Scientist: The target is a DUF6593 domain-containing protein from Atheliaceae, with this sequence: MTTSLTLESDCPWKTAIIDDSGCTVYDVKTAFHEDSNYTAIRNERYEIIATLRWRDFLPDQIMFDGSAEFASLNTWLKRSKVPMTHNVKWKDNSGRGYVWHGNAPGLPLELFSDDDKRIPIATYHPSVLKTNSRPPIRAPPRLEFSRRGDEIRDLMVVSFICLEKKRRTEQNKIQF

The starting design is a 64-residue minibinder: NDEYQPSDEELYAKYYPKIRAKAEAGVDLKKLARKFERLLASGKASDEDARRSKIILEVLKVFQ

Backbone model:
Amino acid sequence: MTTSLTLESDCPWKTAIIDDSGCTVYDVKTAFHEDSNYTAIRNERYEIIATLRWRDFLPDQIMFDGSAEFASLNTWLKRSKVPMTHNVKWKDNSGRGYVWHGNAPGLPLELFSDDDKRIPIATYHPSVLKTNSRPPIRAPPRLEFSRRGDEIRDLMVVSFICLEKKRRTEQNKIQF
Amino acid sequence: NDEYQPSDEELYAKYYPKIRAKAEAGVDLKKLARKFERLLASGKASDEDARRSKIILEVLKVFQ
């Protein structure tokens, strides 16, 4: 059994994220302040769960709710040293490990837990135009995840936004 | 730590076309350079930010 969350807008850093009932689960907004773009990610109670700071030349930063200051994003989302590998590793609050596969343009983004690397616990489905219907219908972008993915849903969503934003805006993919 | 860490040469190659594009777009490169100079002078930059800032300043000299 899987759950889906749909992005209302095909812009991960500027969208509401809704459940199957149409209820807003996350609100993602980006604004420019001083010298950086900031993305605030809020839950359904409108509480900030993370703030991202996108910097033009220097590494991007993150501040989780409850943290006193920004830290480098690469201390949390760790890109593999292995050449041509598009994996990004991270840990949840309990120290359990996870790996996103497909962190490059055009590749499928799939999240795996270190406990079971054969079955993804989350999959990103980009928006696609279904040309076989009349009129053509655009399927919205969505995240699909298992119960295991639901257990770390906030971190799964935050990490997804980071990766998808960087995949779309930094075509070289070496910025981490 | 098995994270990817770019060399100084890779960073220079990354920043060069980016700064060239800003110069061609009319961005005030002197203002940009002072931003990184102030960051380095503050003593509060992380090691990685300081390293990158020094390389950015080297690239900026090419276009000034």
């Amino acid at each position: 059994m899987t759950t889906s969350l749909t992005l209302e807008s095909d812009c991960p850093w500027k969208t509401a994220i809704i459940d199957d009932s149409g209820c807003t689960v996350y609100d993602v907004k980006t604004a420019f302040h001083e010298d950086s773009n900031y993305t605030a990610i809020r839950n359904e109670r409108y509480e900030i769960i993370a703030t991202l700071r996108w910097r033009d030349f220097l590494p991007d930063q993150i501040m989780f709710d409850g943290s006193a200051e920004f830290a480098s994003l690469n201390t949390w989302l760790k890109r593999s040293k292995v050449p041509m590998t598009h994996n990004v590793k991270w840990k949840d609050n309990s120290g359990r490990g996870y790996v996103w596969h497909g962190n490059a343009p055009g590749l499928p983004l799939e999240l795996f837990s270190d406990d079971d690397k054969r079955i993804p616990i989350a999959t990103y489905h980009p928006s696609v135009l279904k040309t076989n219907s009349r009129p053509p219908i655009r399927a919205p972008p969505r995240l699909e995840f298992s119960r295991r993915g639901d257990e770390i849903r906030d971190l799964m969503v935050v990490s997804f936004i980071c990766l998808e934003k960087k995949r779309r805006t930094e075509q070289n993919k070496i910025q981490f | 730590n098995d994270e990817y860490q770019p060399s100084d040469e890779e960073l220079y190659a990354k920043y060069y076309p980016k700064i060239r594009a800003k110069a061609e777009a009319g961005v005030d490169l002197k203002k940009l350079a002072r931003k990184f100079e102030r960051l380095l002078a503050s003593g509060k930059a992380s090691d990685e930010d300081a390293r990158r800032s020094k390389i950015i300043l080297e690239v900026l000299k090419v276009f000034q």

How does it sit?

Colleague: Its three helices gather around a target loop running from Arg55 to Pro59. Binder Tyr15, Ile19, Leu32, Phe36 and Ile56 surround target Phe57. Binder Lys18 and Lys22 form salt bridges with target Asp56, as binder Asp49 does with target Arg55. The binder's N-terminal tail lies along target Lys78 and Lys81. All structures and outcomes here come from a computational model, so they are plausible but unmeasured.

Scientist: Call the best design so far the template, and compare each round with it. After swapping binder Lys14 to Phe, does it bind more or less avidly?

Colleague: More avidly, the model suggests. In helix 1, Lys14 only grazed target Gln175, whereas Phe packs against target Phe176, as binder Pro6 and Leu11 now do too. A nonpolar ring probably suits the target's hydrophobic C-terminal end. This becomes the template.

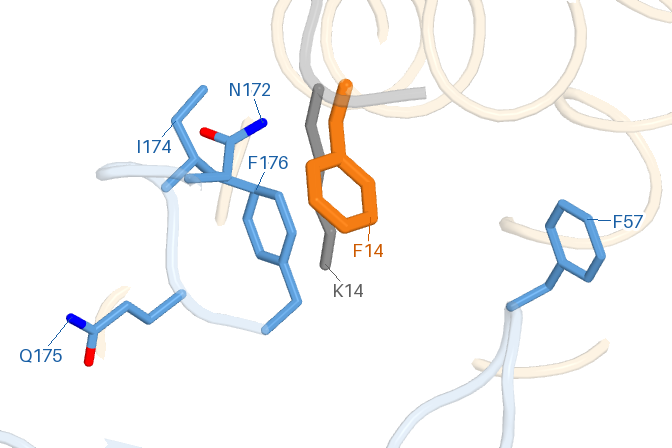
Binder Lys14 to Phe near target Phe57, Ile174, Gln175 and Phe176, with the old side chain gray, the new one orange and target residues blue. Dashes in these pictures mark polar contacts in a single prediction; the description keeps to bonds found in a majority of the models.

Scientist: Is binding preserved with Tyr15 to Gly, Phe36 to Glu and Leu39 to Phe?

Colleague: No, predicted binding drops sharply, and no reliable pose emerges. Tyr15 packed on target Phe57 and hydrogen-bonded to its backbone, while Phe36, in helix 2, covered target Phe57 and Leu58. Leu39 only skimmed Leu58. Losing both rings plausibly dismantles the pocket, though no swap is isolated.

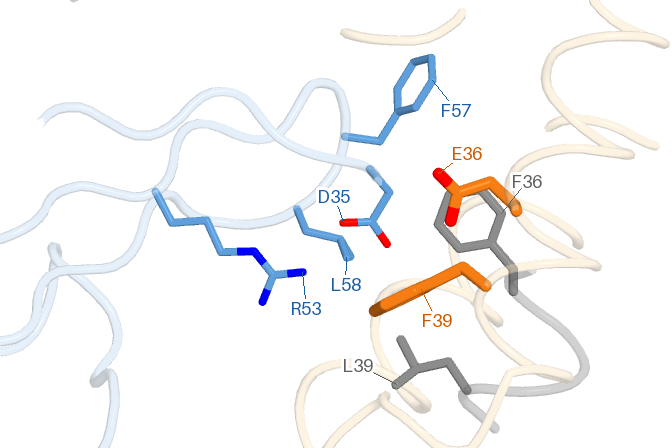
Binder Phe36 to Glu and Leu39 to Phe, with target Asp35, Arg53, Phe57 and Leu58.

Scientist: Characterise the effect of Asn1 to Ser.

Colleague: Neutral: computed binding is about the same. The tail's first residue trades a backbone hydrogen bond to target Lys81 for a glancing touch, so that bond seems dispensable. The template keeps Asn.

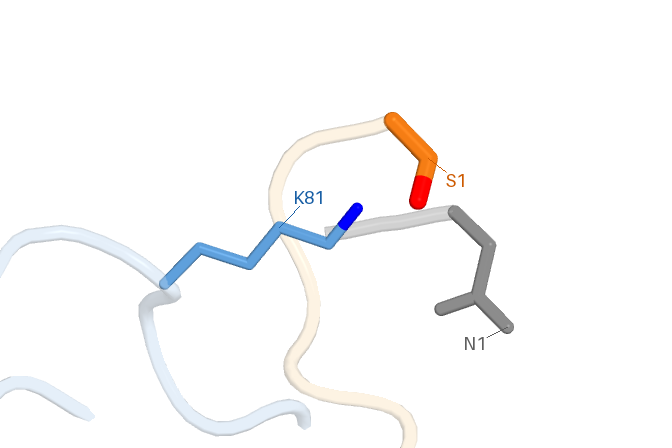
Binder Asn1 to Ser beside target Lys81.

Scientist: Is Ile56 to Trp an improvement over the template?

Colleague: No, it's a predicted step backward. Like Ile, this helix 3 Trp packs on target Phe57, and it adds a hydrogen bond to that residue's backbone. But binder Tyr15 loses its own bond and packing there, and Leu11 leaves target Phe176. The bulky ring seems to displace a useful neighbour.

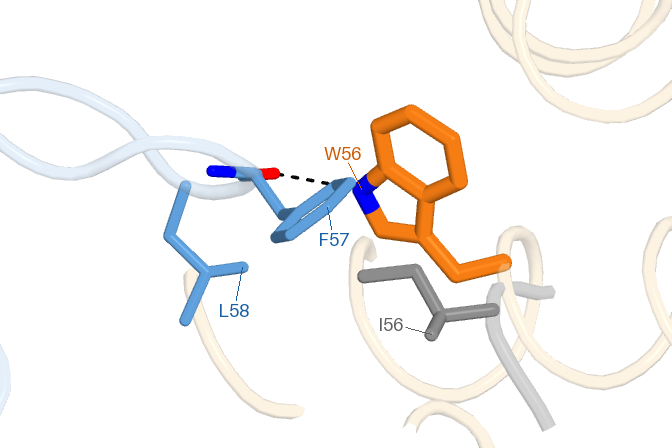
Binder Ile56 to Trp beside target Phe57 and Leu58.

Scientist: Before I order Glu48 to Ala, does it hurt binding?

Colleague: Yes, modelled binding suffers. Glu48, in helix 3, only brushes target Pro59 in this template, and Ala makes no lasting contact. That hardly explains the loss, although Glu48's hydrogen bond to target Asn74 in the starting design suggests its polar reach matters.

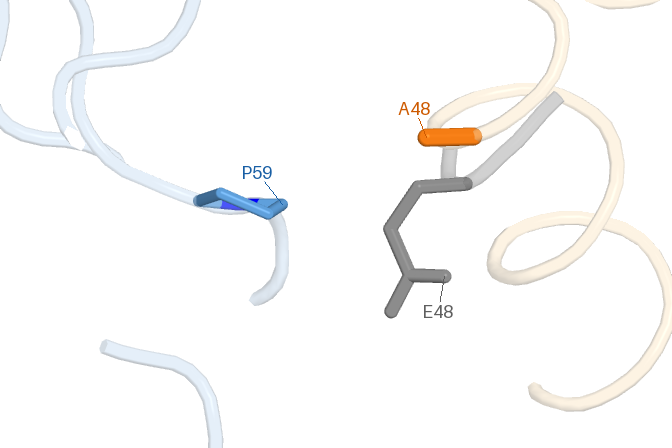
Binder Glu48 to Ala near target Pro59.

Scientist: True or false: Gln5 to Val, Pro17 to Ala and Glu24 to Arg together favor binding.

Colleague: True, as predicted, and this becomes the template. None of these positions holds a steady target contact before or after. Elsewhere, binder Asp2 and Tyr4 gain packing on target Lys81, and Tyr4 on Arg79. Binder Pro6, Leu11 and Phe14 leave target Phe176, with Phe14 now against Asn172, Ile174 and Gln175. Replacing proline may steady helix 1, but no single swap can take the credit.

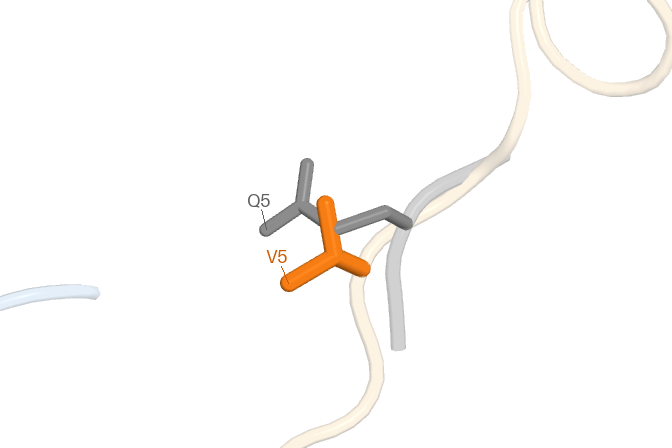
Binder Gln5 to Val, with no target residue close enough to draw.

Scientist: With Tyr4 to Trp, Phe14 to Glu and Leu32 to Phe, is binding more or less avid?

Colleague: Less avid, the model says. Trp4 keeps the backbone hydrogen bond to target Arg79 and shifts its packing from Arg79 to Ser80, while Phe32 still meets target Phe57. Glu14 loses hold of the target's C-terminal end, and binder Lys18 loses its salt bridge to target Asp56. A charge replacing the ring at 14 is a likely, unproven, cause.

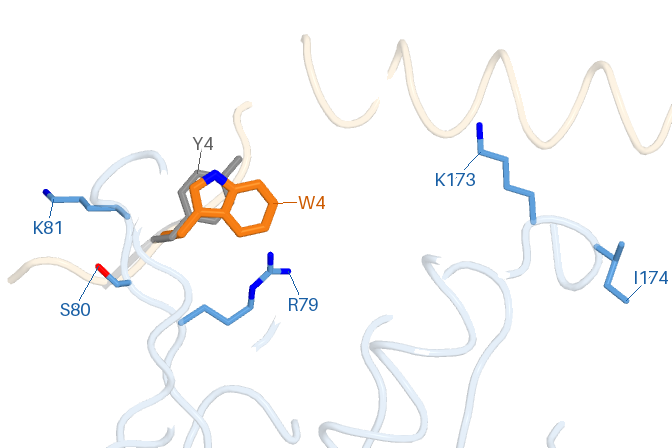
Binder Tyr4 to Trp, with target Arg79, Ser80, Lys81, Lys173 and Ile174.

Scientist: Does binding survive Glu48 to Tyr, Asp49 to Tyr and Ser53 to Trp?

Colleague: No, it's predicted to fall steeply, with no dependable pose. Glu48 hydrogen-bonded to target Asn74, Asp49 paired with target Arg55, and Ser53 lay just against target Leu58. Putting large rings along this face of helix 3 removes the acids and probably crowds the target loop.

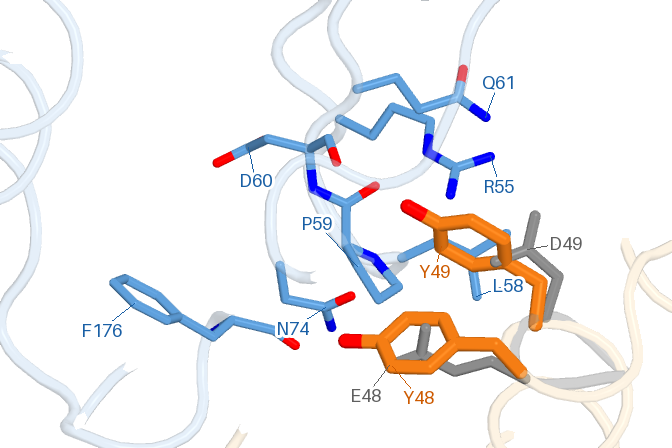
Binder Glu48 to Tyr and Asp49 to Tyr, overlaid on the earlier pose, with target Arg55, Leu58, Pro59 and Asn74.

Scientist: How would you describe the effect of Lys31 to Ala?

Colleague: Neutral, with predicted binding essentially unaltered. Neither side chain at this helix 2 position makes steady contact with the target, so there is little to lose. Lys stays.

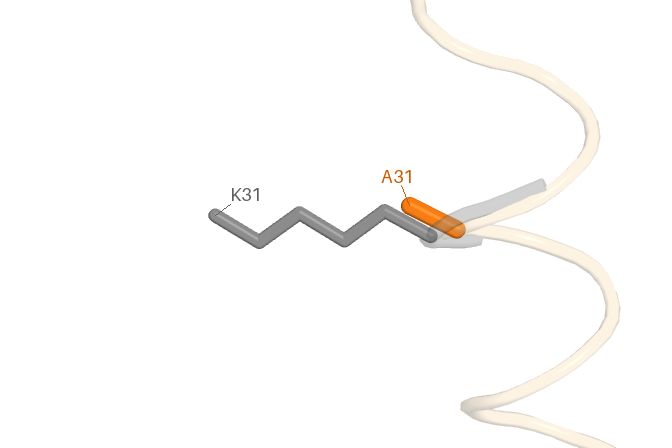
Binder Lys31 to Ala, with no target residue within drawing range.

Scientist: Do Leu11 to Phe, Leu32 to Glu and Phe36 to Met improve on the template?

Colleague: No, they're a large step backward in the model. Phe11 reaches target Phe176, but Glu32 brings a negative charge close to target Asp56, and Met36 keeps target Leu58 while losing Phe57. Binder Asp2 and Glu3 also lose tail contacts. Repulsion and a thinner pocket lining could both contribute.

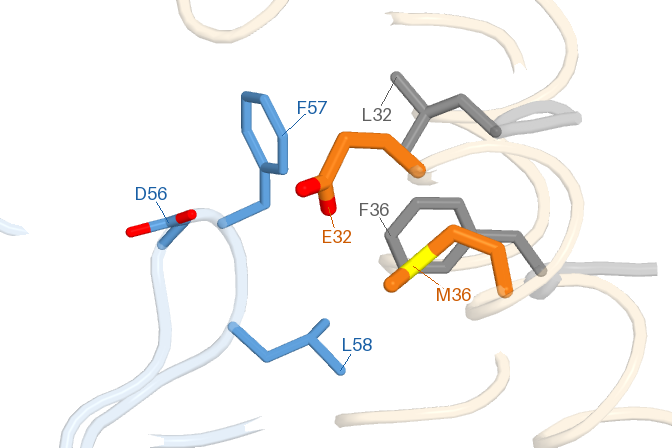
Binder Leu32 to Glu and Phe36 to Met, with target Asp56, Phe57 and Leu58.

Scientist: Would ordering Lys54 to Arg cost me any binding?

Colleague: No, it's expected to be essentially neutral. The swap keeps the positive charge in helix 3, and neither residue engages the target steadily. The template is unchanged.

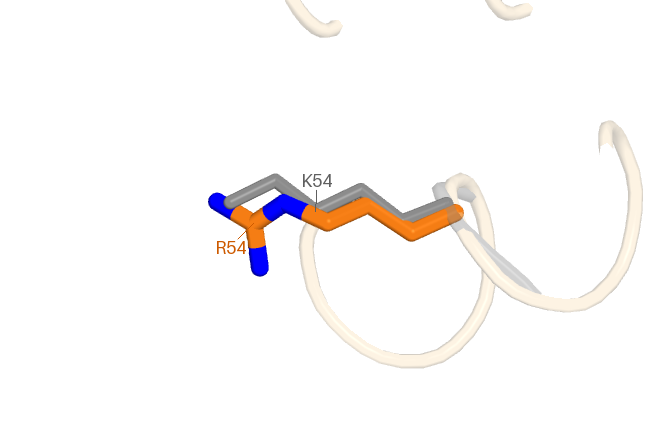
Binder Lys54 to Arg, with no target residue near enough to show.

Scientist: True or false: Leu11 to Asn would favor binding.

Colleague: False; computed binding is about level. Both side chains merely graze target Ile174, so this edge of helix 1 apparently tolerates a polar residue. Leu stays.

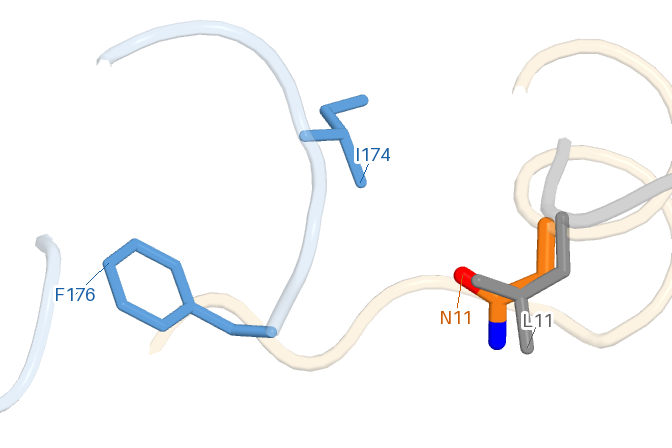
Binder Leu11 to Asn near target Ile174 and Phe176.

Scientist: After Phe14 to Met, Lys35 to Pro and Arg52 to His, is the binder more or less avid?

Colleague: Apparently neither; predicted binding looks unchanged. Met14 retains only target Ile174, His52 packs on target Pro59 as Arg did, and Pro35 gives up a faint touch on target Asp35. Some neighbouring packing goes too. A flexible nonpolar residue may suffice at 14, at least in this combination. The template stands.

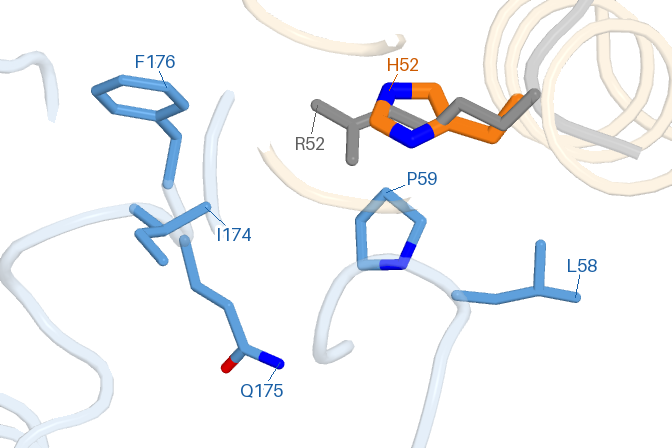
Binder Arg52 to His, with target Leu58, Pro59, Ile174, Gln175 and Phe176.

Scientist: Is binding preserved with Asp2 to Ser, Tyr4 to Met and Lys35 to Ile?

Colleague: No, the prediction is reduced binding. Ser2 loses Asp's salt bridge to target Lys89 and backbone bond to Lys81. Met4 stays on Lys81 and reaches target Phe176, but lets go of Arg79. Position 35 still just skims target Asp35. Binder Glu3 also loses its salt bridge to target Lys78, and Glu48 its bond to Asn74. The tail seems to loosen from this basic stretch.

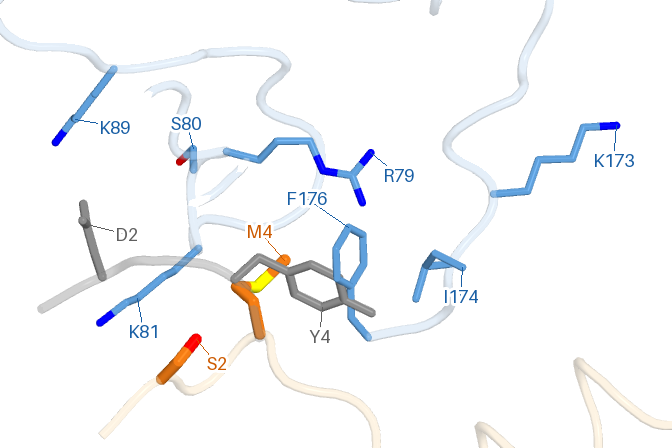
Binder Asp2 to Ser and Tyr4 to Met, with target Arg79, Lys81, Lys89 and Phe176.

Scientist: Characterise Ser53 to Trp on its own.

Colleague: Strongly unfavorable: modelled binding suffers badly. Trp packs on target Leu58, which Ser hardly reached, but binder Phe36 loses Leu58 and Ile19 loses target Phe57. The ring probably wedges the pocket apart. This swap alone could account for much of the earlier drop with Tyr48 and Tyr49.

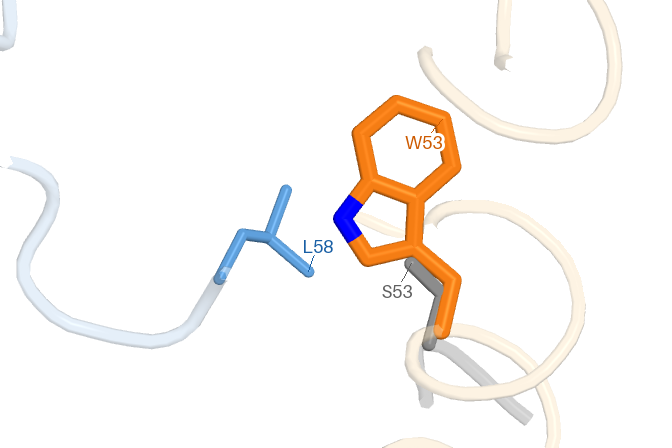
Binder Ser53 to Trp beside target Leu58.

Scientist: Is the variant with Glu3 to Asp, Tyr15 to Met and Asp49 to Leu an improvement?

Colleague: No, it's predicted to be far weaker, and its placement is uncertain. Glu3 paired with target Lys78, and Asp has a shorter reach. Met cannot supply Tyr15's hydroxyl for the target Phe57 backbone, nor can Leu replace Asp49's salt bridge to target Arg55. Any of these could matter.

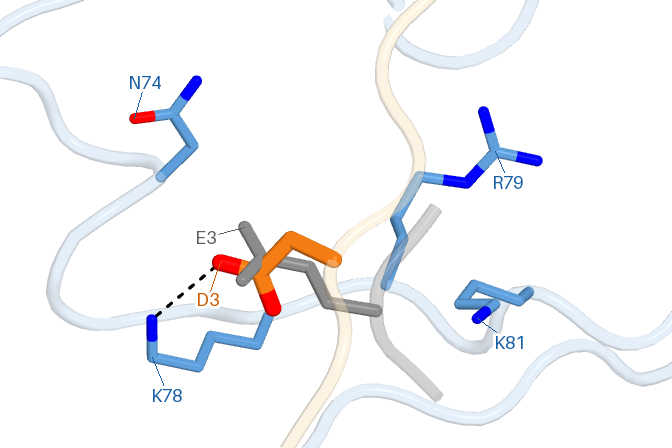
Binder Glu3 to Asp, with target Asn74, Lys78, Arg79 and Lys81.

Scientist: Before I order Leu32 to Phe, Arg52 to Lys and Ile56 to Lys, do they hurt?

Colleague: Yes, predicted binding suffers severely, leaving no trustworthy pose. Leu32 and Ile56 flanked target Phe57, and Arg52 rested on target Pro59. Phe32 appeared earlier with the pose intact and position 52 tolerated His, so I suspect the charge at 56, in a nonpolar pocket.

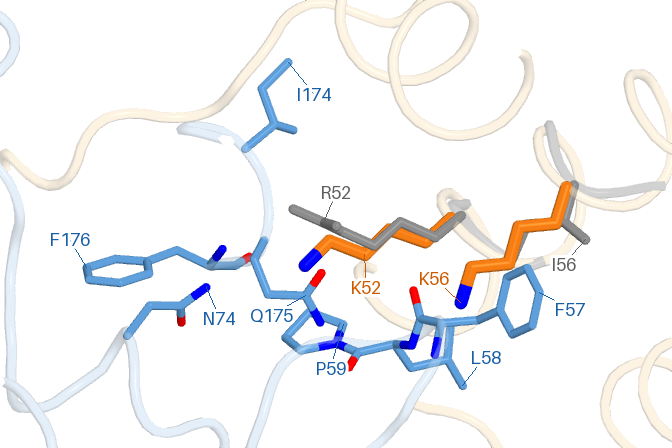
Binder Arg52 to Lys and Ile56 to Lys, overlaid on the earlier pose, with target Phe57, Leu58 and Pro59.

Scientist: True or false: Lys18 to Tyr, Lys22 to Arg and Ile56 to Glu would favor binding.

Colleague: False; they're expected to disfavor it heavily, and the model cannot place the binder with confidence. Both helix 1 lysines paired with target Asp56 and packed on Phe57. Arg keeps the charge, but Tyr drops it, and Glu puts an acid where Ile met Phe57. Their separate costs are unknown.

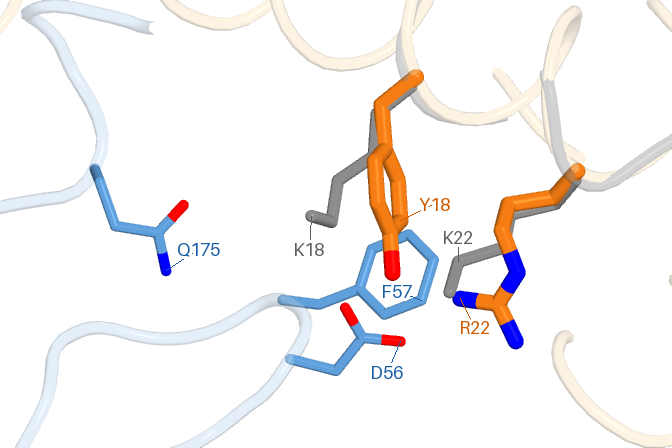
Binder Lys18 to Tyr and Lys22 to Arg, overlaid on the earlier pose, with target Asp56, Phe57 and Gln175.

Scientist: With Asp2 to Asn, Lys22 to Tyr and Phe36 to Met, does it bind more or less avidly?

Colleague: Much less avidly, by prediction, with no convincing pose. The swaps remove the charges that paired with target Lys89 and Asp56, along with a ring that covered target Phe57 and Leu58. Weakening these anchors together may be too much.

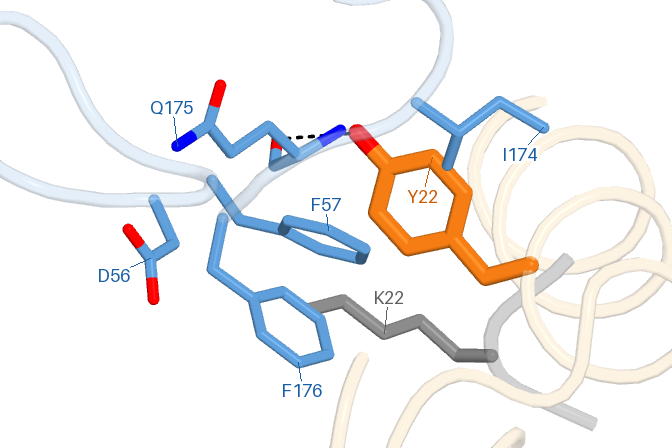
Binder Lys22 to Tyr, with target Asp56, Phe57, Ile174, Gln175 and Phe176.

Scientist: Which design comes out best overall?

Colleague: The template carrying Lys14 to Phe, Gln5 to Val, Pro17 to Ala and Glu24 to Arg. It is predicted to bind better than the start, with a confidently modelled interface. Its sequence is: NDEYVPSDEELYAFYYAKIRAKARAGVDLKKLARKFERLLASGKASDEDARRSKIILEVLKVFQ

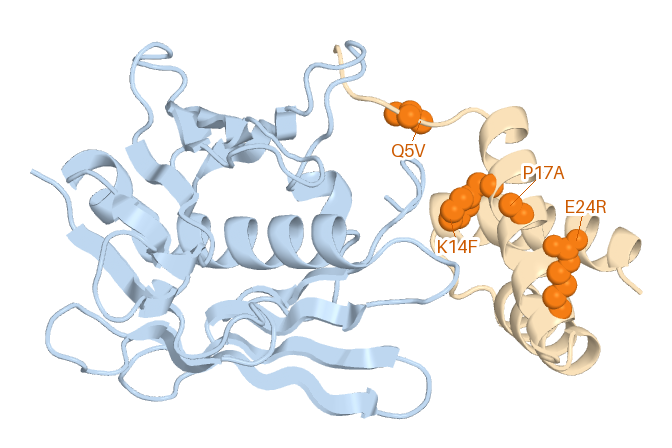
The final complex, with the target pale blue, the binder pale orange and side chains that differ from the start as orange spheres.

Scientist: So what does this target want from a binder?

Colleague: The predictions favor a snug pocket for target Phe57 and Leu58: aromatic binder residues at 15 and 36, aliphatic ones at 19, 32 and 56, and a small one at 53. Around it, they favor binder Lys18 and Lys22 facing target Asp56, Asp49 facing target Arg55, and Glu48 within reach of target Asn74. A nonpolar residue at binder 14 suits the target's C-terminal end, while an acidic tail with Tyr4 suits the basic stretch around target Lys78 and Lys81. Binder positions 1, 11, 31 and 54 look tolerant.

Avoid Trp at binder 53 or 56, where the new contacts come at the expense of existing ones. On the less direct evidence of combined swaps, also avoid putting charges in the pocket lining or stripping away the salt bridges around it.